# Fitting an antibody to a bacterial DNA-binding protein

A surface that mixes aromatic rings, charged side chains and exposed backbone poses an awkward chemical problem. A binder has to cover the greasy parts while giving a new partner to each polar group it hides from water. The target here, a single-stranded DNA-binding protein from Microbacterium, offered such a site, spread over helix, strands and loops.

The binder was an antibody Fv, with its heavy chain (HC) and light chain (LC) each numbered sequentially. All structures and outcomes were computed, and none was tested at the bench.

Target sequence: MRQTALIEITGYLAKDGELRYTQSGQAVLGMSVPYTRRRFDKDRNEYVDAAPTLWARFALWGDVAEAYAQRMTKGMPVRVKGIPELKLWEHEGRSGANLEITFAEVSIVAEVLRQSSSTAQQPQQQPVQSDADAWATPGAFGDDTPF

Starting design: VH: EVQLQQSGPELVKPGASVKMSCKASGYTKKGNFMHWVKQKPGQGLEWIGYIFTDSGITKYNEKFKGKATLTSDKSSSTAYMELSSLTSEDSAVYYCARERGMEYWGQGTLVTVSA VL: DIVMTQSPATLSVTPGDRVSLSCRASQSIDFRVHWYRQKSHESPRLLIKYKDQLMSGIPSRFSGSGSGSDFTLSINSVEPEDVGVYYCQNYDTNTTTFGSGTKLEIK

A script chose the replacements, and each variant was built on the best design so far, called the working design.

## 1. HC Phe33Lys + HC Tyr50Asp + LC Ile29His

HC Phe33 rested against target Gln26 and Trp61, while HC Tyr50 grazed target Phe103 and LC Ile29 grazed target Tyr68. The variant was predicted to fall far short of the starting design, which was kept. It could not be placed reliably on the target. Putting two charges near aromatic surface may have been costly.

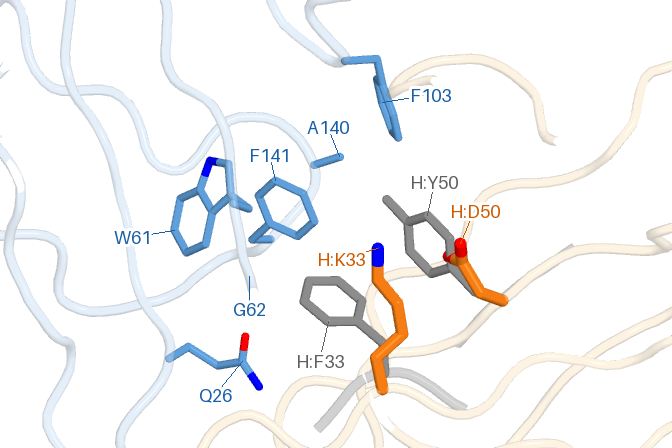
HC Phe33Lys + HC Tyr50Asp overlaid on the earlier pose near Gln26, Trp61 and Phe103, with old side chains gray, new ones orange and target residues blue. Each close-up shows one of several predicted models, with close polar atoms joined by dashes; the text goes by what most predictions agree on, which may be fewer bonds.

## 2. HC Ile57Val + HC Arg100Lys

HC Ile57 had no lasting target contact, and HC Arg100 only brushed target Asp63. The model said this pair strengthened the interface, and it became the working design. Val57 settled against target Phe103 and Phe147, while Lys100 stayed marginal. The shorter hydrophobic side chain perhaps fitted the rings better, though neither replacement was tried alone.

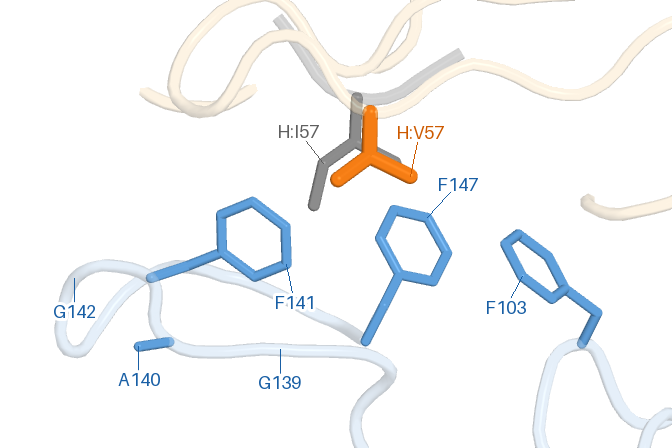
HC Ile57Val beside target Phe103 and Phe147.

## 3. HC Phe33Met + HC Tyr50Ile

HC Phe33 now lay against target Pro146, and HC Tyr50 skimmed target Phe103 and Phe147. The predicted stability of the complex was about unchanged, so the working design stayed.

Met33 met target Gln26, and Ile50 had no persistent partner. HC Phe52 gained target Trp61, while HC Val57 lost target Phe147 and LC Thr95 lost target Glu105. Gains and losses may have balanced, and neither replaced ring appeared essential.

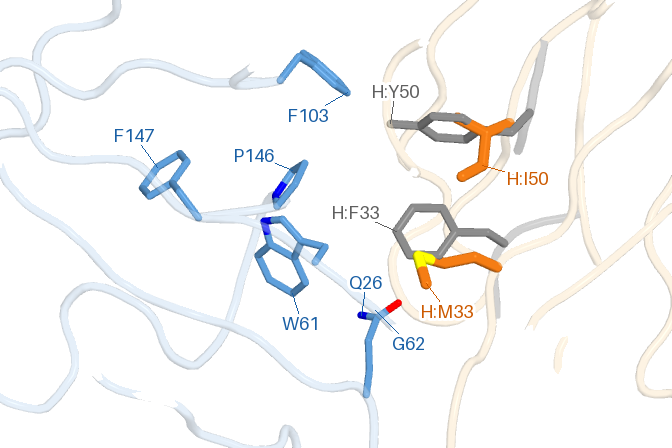
HC Phe33Met + HC Tyr50Ile near target Gln26, Trp61, Pro146 and Phe147.

## 4. HC Lys59Ile + LC Asp30Met

HC Lys59 leaned on target Phe103. LC Asp30 hydrogen-bonded to target Tyr68 and the Ile108 backbone, and touched Ser107. This variant was predicted to do far worse than the working design and was dropped, with no dependable binding position. Methionine cannot reproduce a carboxylate's hydrogen bonds, and isoleucine lacks lysine's reach, so either could have hurt.

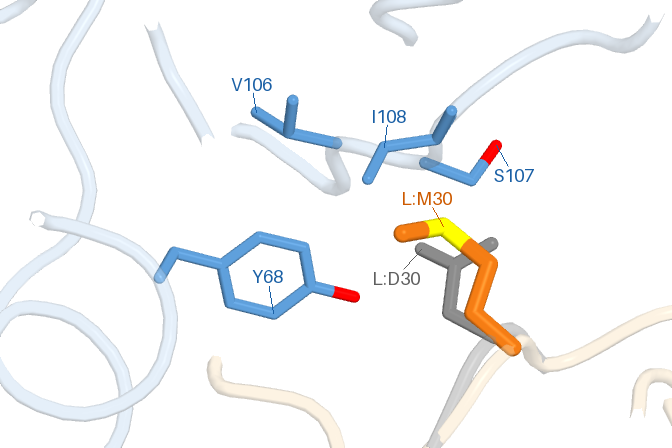
LC Asp30Met overlaid on the earlier pose beside target Tyr68, Ser107 and Ile108.

## 5. HC Asn32His + HC Lys59Val + LC Tyr50Lys

HC Asn32 brushed target Gln26, and HC Lys59 contacted target Phe103. LC Tyr50 covered target Asp63, Val64 and Ala67, hydrogen-bonding to Asp63 and the Val64 backbone. The model said these replacements greatly weakened the interface, and they were discarded. The binder's position became uncertain. Lysine might pair with Asp63, but it probably could not replace tyrosine's broad ring against the helix.

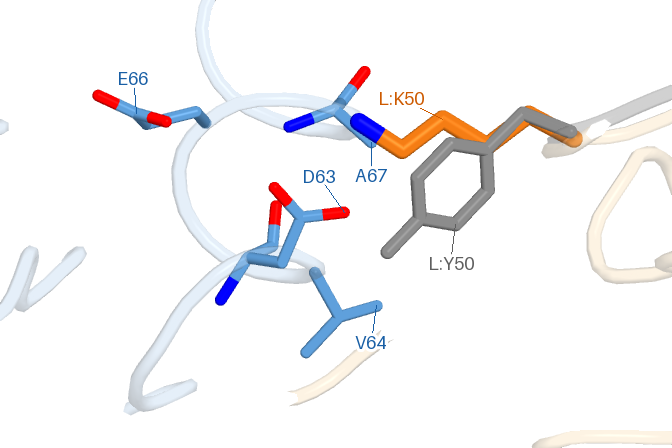
LC Tyr50Lys overlaid on the earlier pose beside target Asp63, Val64 and Ala67.

## 6. LC Arg32Tyr + LC Thr93Arg

LC Arg32 lay against target Tyr68, hydrogen-bonding to it and to the Val106 backbone. LC Thr93 hydrogen-bonded to the backbone of target Trp61. The pair sharply destabilized the modelled complex and was set aside. No trustworthy arrangement emerged. Backbone hydrogen bonds demand close geometry, which such differently shaped side chains probably could not reproduce.

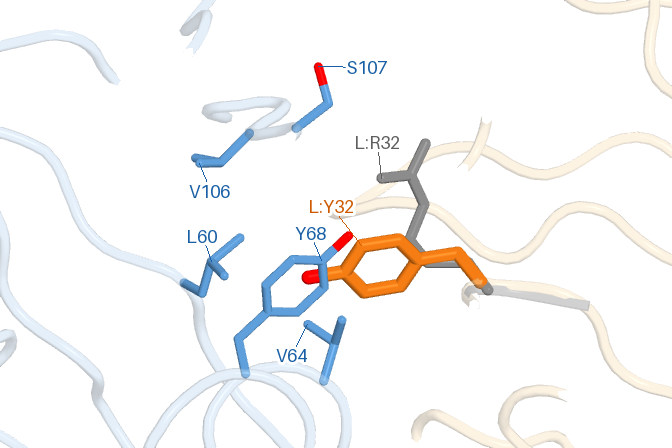
LC Arg32Tyr overlaid on the earlier pose near target Tyr68 and Val106.

## 7. HC Phe52Ile + LC Phe31Leu + LC Arg32Ala

HC Phe52 touched target Gln26 and Pro146. LC Phe31 spanned target Ala67, Tyr68 and Arg71, while LC Arg32 bridged target Tyr68 and Val106. In the prediction, this variant trailed the working design badly, so it was rejected. It had no reliable placement, plausibly because two flat rings and a hydrogen-bond donor disappeared together.

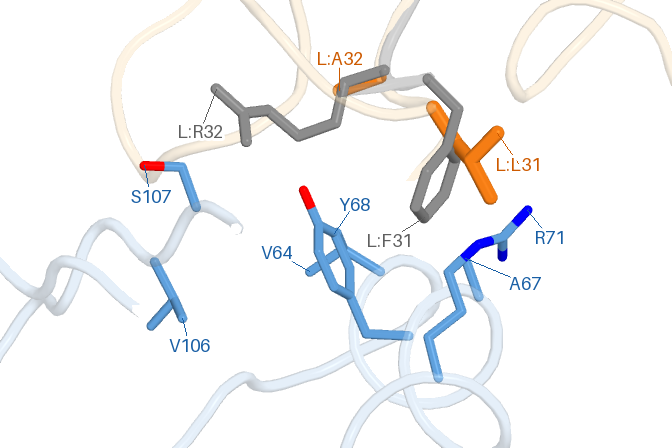
LC Phe31Leu + LC Arg32Ala overlaid on the earlier pose near target Ala67, Tyr68, Arg71 and Val106.

## 8. HC Gly31Tyr + LC Asp92Asn

HC Gly31 hydrogen-bonded through its backbone to target Gln26, and LC Asp92 skirted target Val64, Ala104 and Glu105. According to the model, the pair left a much weaker interface, and it was not kept. The docking was too uncertain to read. Glycine allows backbone shapes that tyrosine resists, so the HC loop may have been distorted.

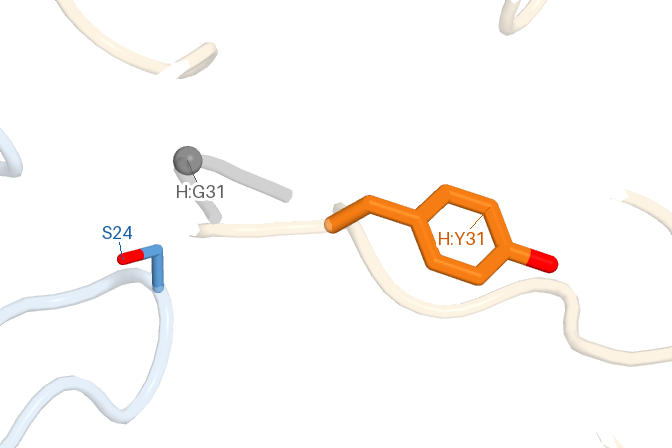
HC Gly31Tyr overlaid on the earlier pose near target Ser24.

## 9. HC Lys30Leu + HC Phe33Trp + HC Ser55Val

HC Lys30 and HC Ser55 lightly touched target Ser24 and Thr145, respectively, while HC Phe33 sat against target Pro146. The computed outcome was a far less stable complex with no clear binding position, and the working design stood. Tryptophan may have been too bulky where methionine had fitted, but the old contacts did not explain so large a loss.

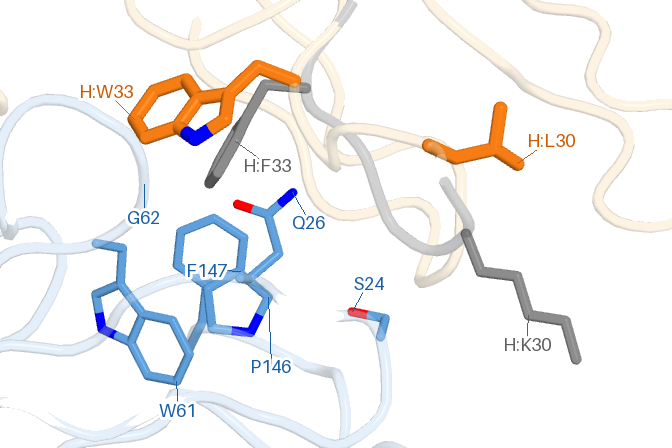
HC Lys30Leu + HC Phe33Trp overlaid on the earlier pose near target Ser24, Gln26 and Pro146.

## 10. HC Lys29Gln + HC Asn32Asp + HC Tyr50Pro

All three HC residues made only glancing contacts: Lys29 with target Ser24 and Gly25, Asn32 with target Gln26, and Tyr50 with target Phe103 and Phe147. The variant was predicted to outperform the working design and took its place.

Gln29 hydrogen-bonded to the backbone of target Gly25, and Asp32 to target Gln26. Pro50 just reached target Phe147, and LC Asn94 lost its bond to the target Ala104 backbone. The new polar contacts probably outweighed that loss, although the credit belonged to the three replacements jointly.

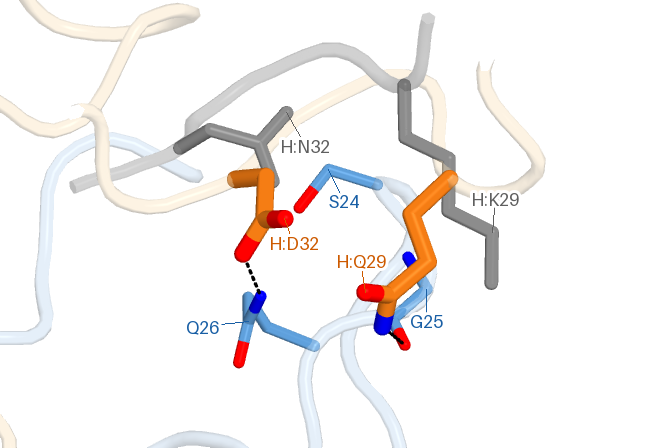
HC Lys29Gln + HC Asn32Asp beside target Ser24, Gly25 and Gln26.

## 11. LC Asp30Ser + LC Thr93Asp

LC Asp30 still bonded to target Tyr68 and Ile108, and LC Thr93 now nestled against target Trp61 as well as bonding to its backbone. The model indicated a severely weakened interface with no credible placement, so the pair was dropped. Serine may have been too short to bridge Asp30's partners, and aspartate normally cannot donate a hydrogen bond as threonine can.

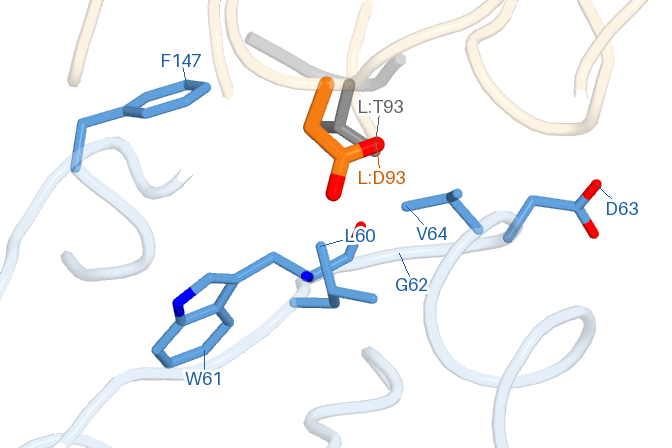
LC Thr93Asp overlaid on the earlier pose near target Trp61 and Asp63.

## 12. HC Phe52Tyr + LC Asp30Ala + LC Tyr50Arg

HC Phe52 contacted target Gln26, Thr145 and Pro146. LC Asp30 held target Tyr68 and Ile108, while LC Tyr50 covered target Asp63, Val64 and Ala67. These replacements were predicted to destabilize the complex greatly and were discarded. The binder's position was again unresolved. Alanine removed Asp30's hydrogen-bonding group, and arginine, like lysine earlier, may have been a poor substitute for the tyrosine ring.

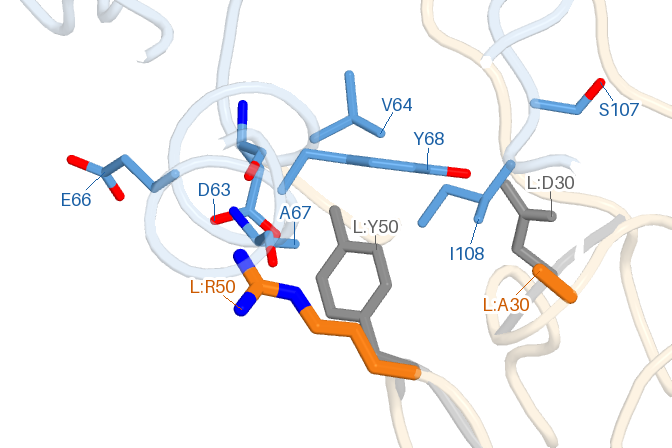
LC Tyr50Arg + LC Asp30Ala overlaid on the earlier pose near target Asp63, Val64, Tyr68 and Ile108.

## 13. LC Tyr91Arg + LC Thr93Asp

LC Tyr91 grazed target Val64, and LC Thr93 held target Trp61. Predicted performance fell far below the working design's, which was retained.

Arg91 merely brushed target Asp63, and Asp93 lost the Trp61 backbone bond. LC Lys51 came near the like-charged target Arg71, while HC Gly31, Asp32 and Phe52 all lost target Gln26. A disturbance in one LC loop had apparently spread across the interface.

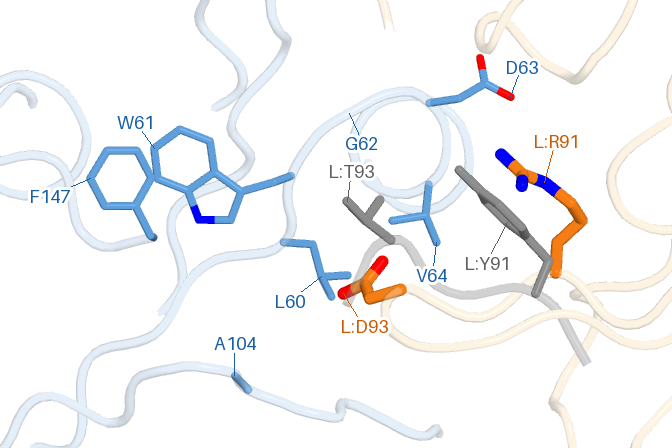
LC Thr93Asp + LC Tyr91Arg near target Trp61, Asp63 and Val64.

## 14. LC Phe31Met + LC Thr93Ile

LC Phe31 lay across target Ala67, Tyr68 and Arg71, and LC Thr93 bonded to the target Trp61 backbone. The model said this pair weakened the interface substantially, and it was rejected.

Met31 no longer reached Arg71, and Ile93, lacking a hydroxyl, lost the Trp61 bond. LC Asp30 left target Ser107 and Ile108 for a salt bridge with Arg71. LC Asn94 regained its bond to target Ala104, but LC Asp92 approached the like-charged target Glu105. The new bonds apparently did not compensate.

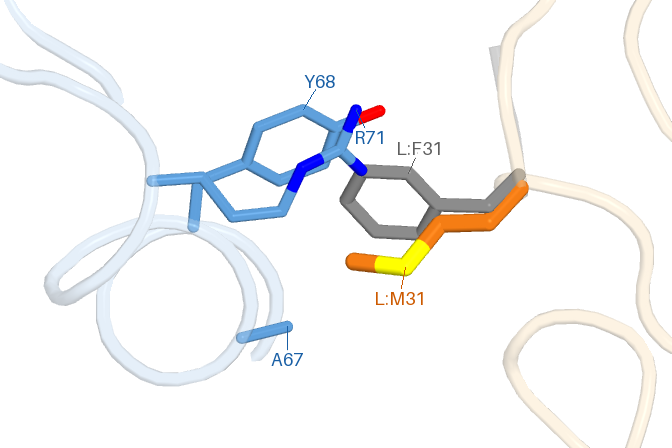
LC Phe31Met beside target Ala67, Tyr68 and Arg71.

## 15. HC Asp32Asn + LC Arg32Asn + LC Asp92Ile

HC Asp32 hydrogen-bonded to target Gln26, and LC Arg32 to target Tyr68 and the Val106 backbone. LC Asp92 lightly touched target Val64, Ala104 and Glu105. The modelled complex was strongly destabilized, so the working design remained.

LC Asn32 kept Tyr68 but lost Val106, probably for lack of length. HC Asn32 and LC Ile92 found no steady partners. The binder shifted: HC Lys100 met target Asp63, but HC Gly31 and Phe33 lost target Gln26, and HC Lys59 lost target Phe103.

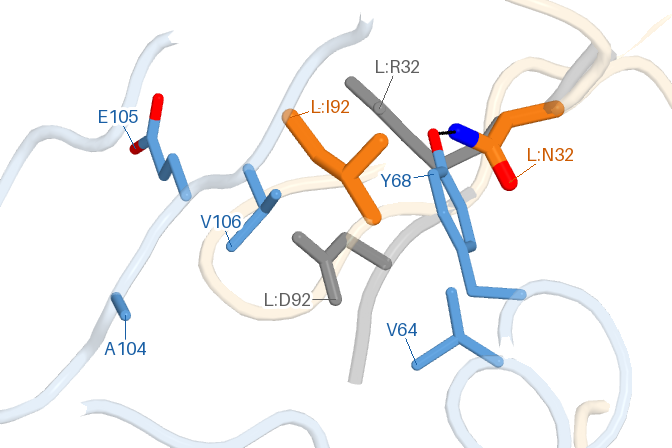
LC Arg32Asn + LC Asp92Ile near target Tyr68, Glu105 and Val106.

## The final design

Variant 10 was the best overall, with a confidently modelled interface and a predicted advantage over the start. It carried HC Lys29Gln + Asn32Asp + Tyr50Pro + Ile57Val + Arg100Lys, and its LC was unchanged.

Final sequence: VH: EVQLQQSGPELVKPGASVKMSCKASGYTQKGDFMHWVKQKPGQGLEWIGPIFTDSGVTKYNEKFKGKATLTSDKSSSTAYMELSSLTSEDSAVYYCAREKGMEYWGQGTLVTVSA VL: DIVMTQSPATLSVTPGDRVSLSCRASQSIDFRVHWYRQKSHESPRLLIKYKDQLMSGIPSRFSGSGSGSDFTLSINSVEPEDVGVYYCQNYDTNTTTFGSGTKLEIK

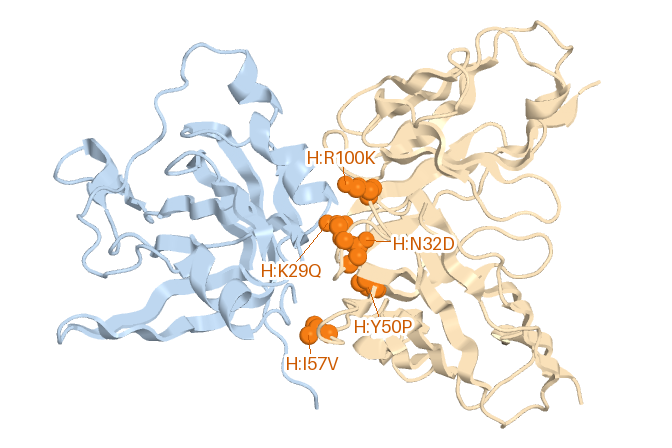
The whole final complex, with the target pale blue, the binder pale orange and side chains that differ from the start as orange spheres.

## What this target wants

The predictions favored keeping the LC contacts intact. These called for rings at Phe31 and Tyr50 against the target helix, and for well-sized hydrogen-bonding groups at Asp30, Arg32 and Thr93 to meet the target backbone at Ile108, Val106 and Trp61. LC Lys49 added a salt bridge to target Asp63. Every variant that altered the LC did much worse, although no replacement was tested alone.

On the HC, they favored polar Gln29 and Asp32, alongside Gly31, facing target Gly25 and Gln26. Nonpolar Phe33, Phe52 and Val57 suited the target's Pro146 and Phe147 patch, and long Lys59 reached target Phe103. The gains came from variants that changed only loosely engaged HC residues.

The predictions argued against trading backbone hydrogen bonds for hydrophobic bulk, swapping contact rings for charges, or bringing like charges together. Even a new salt bridge was no sign of improvement when established contacts were lost along with it.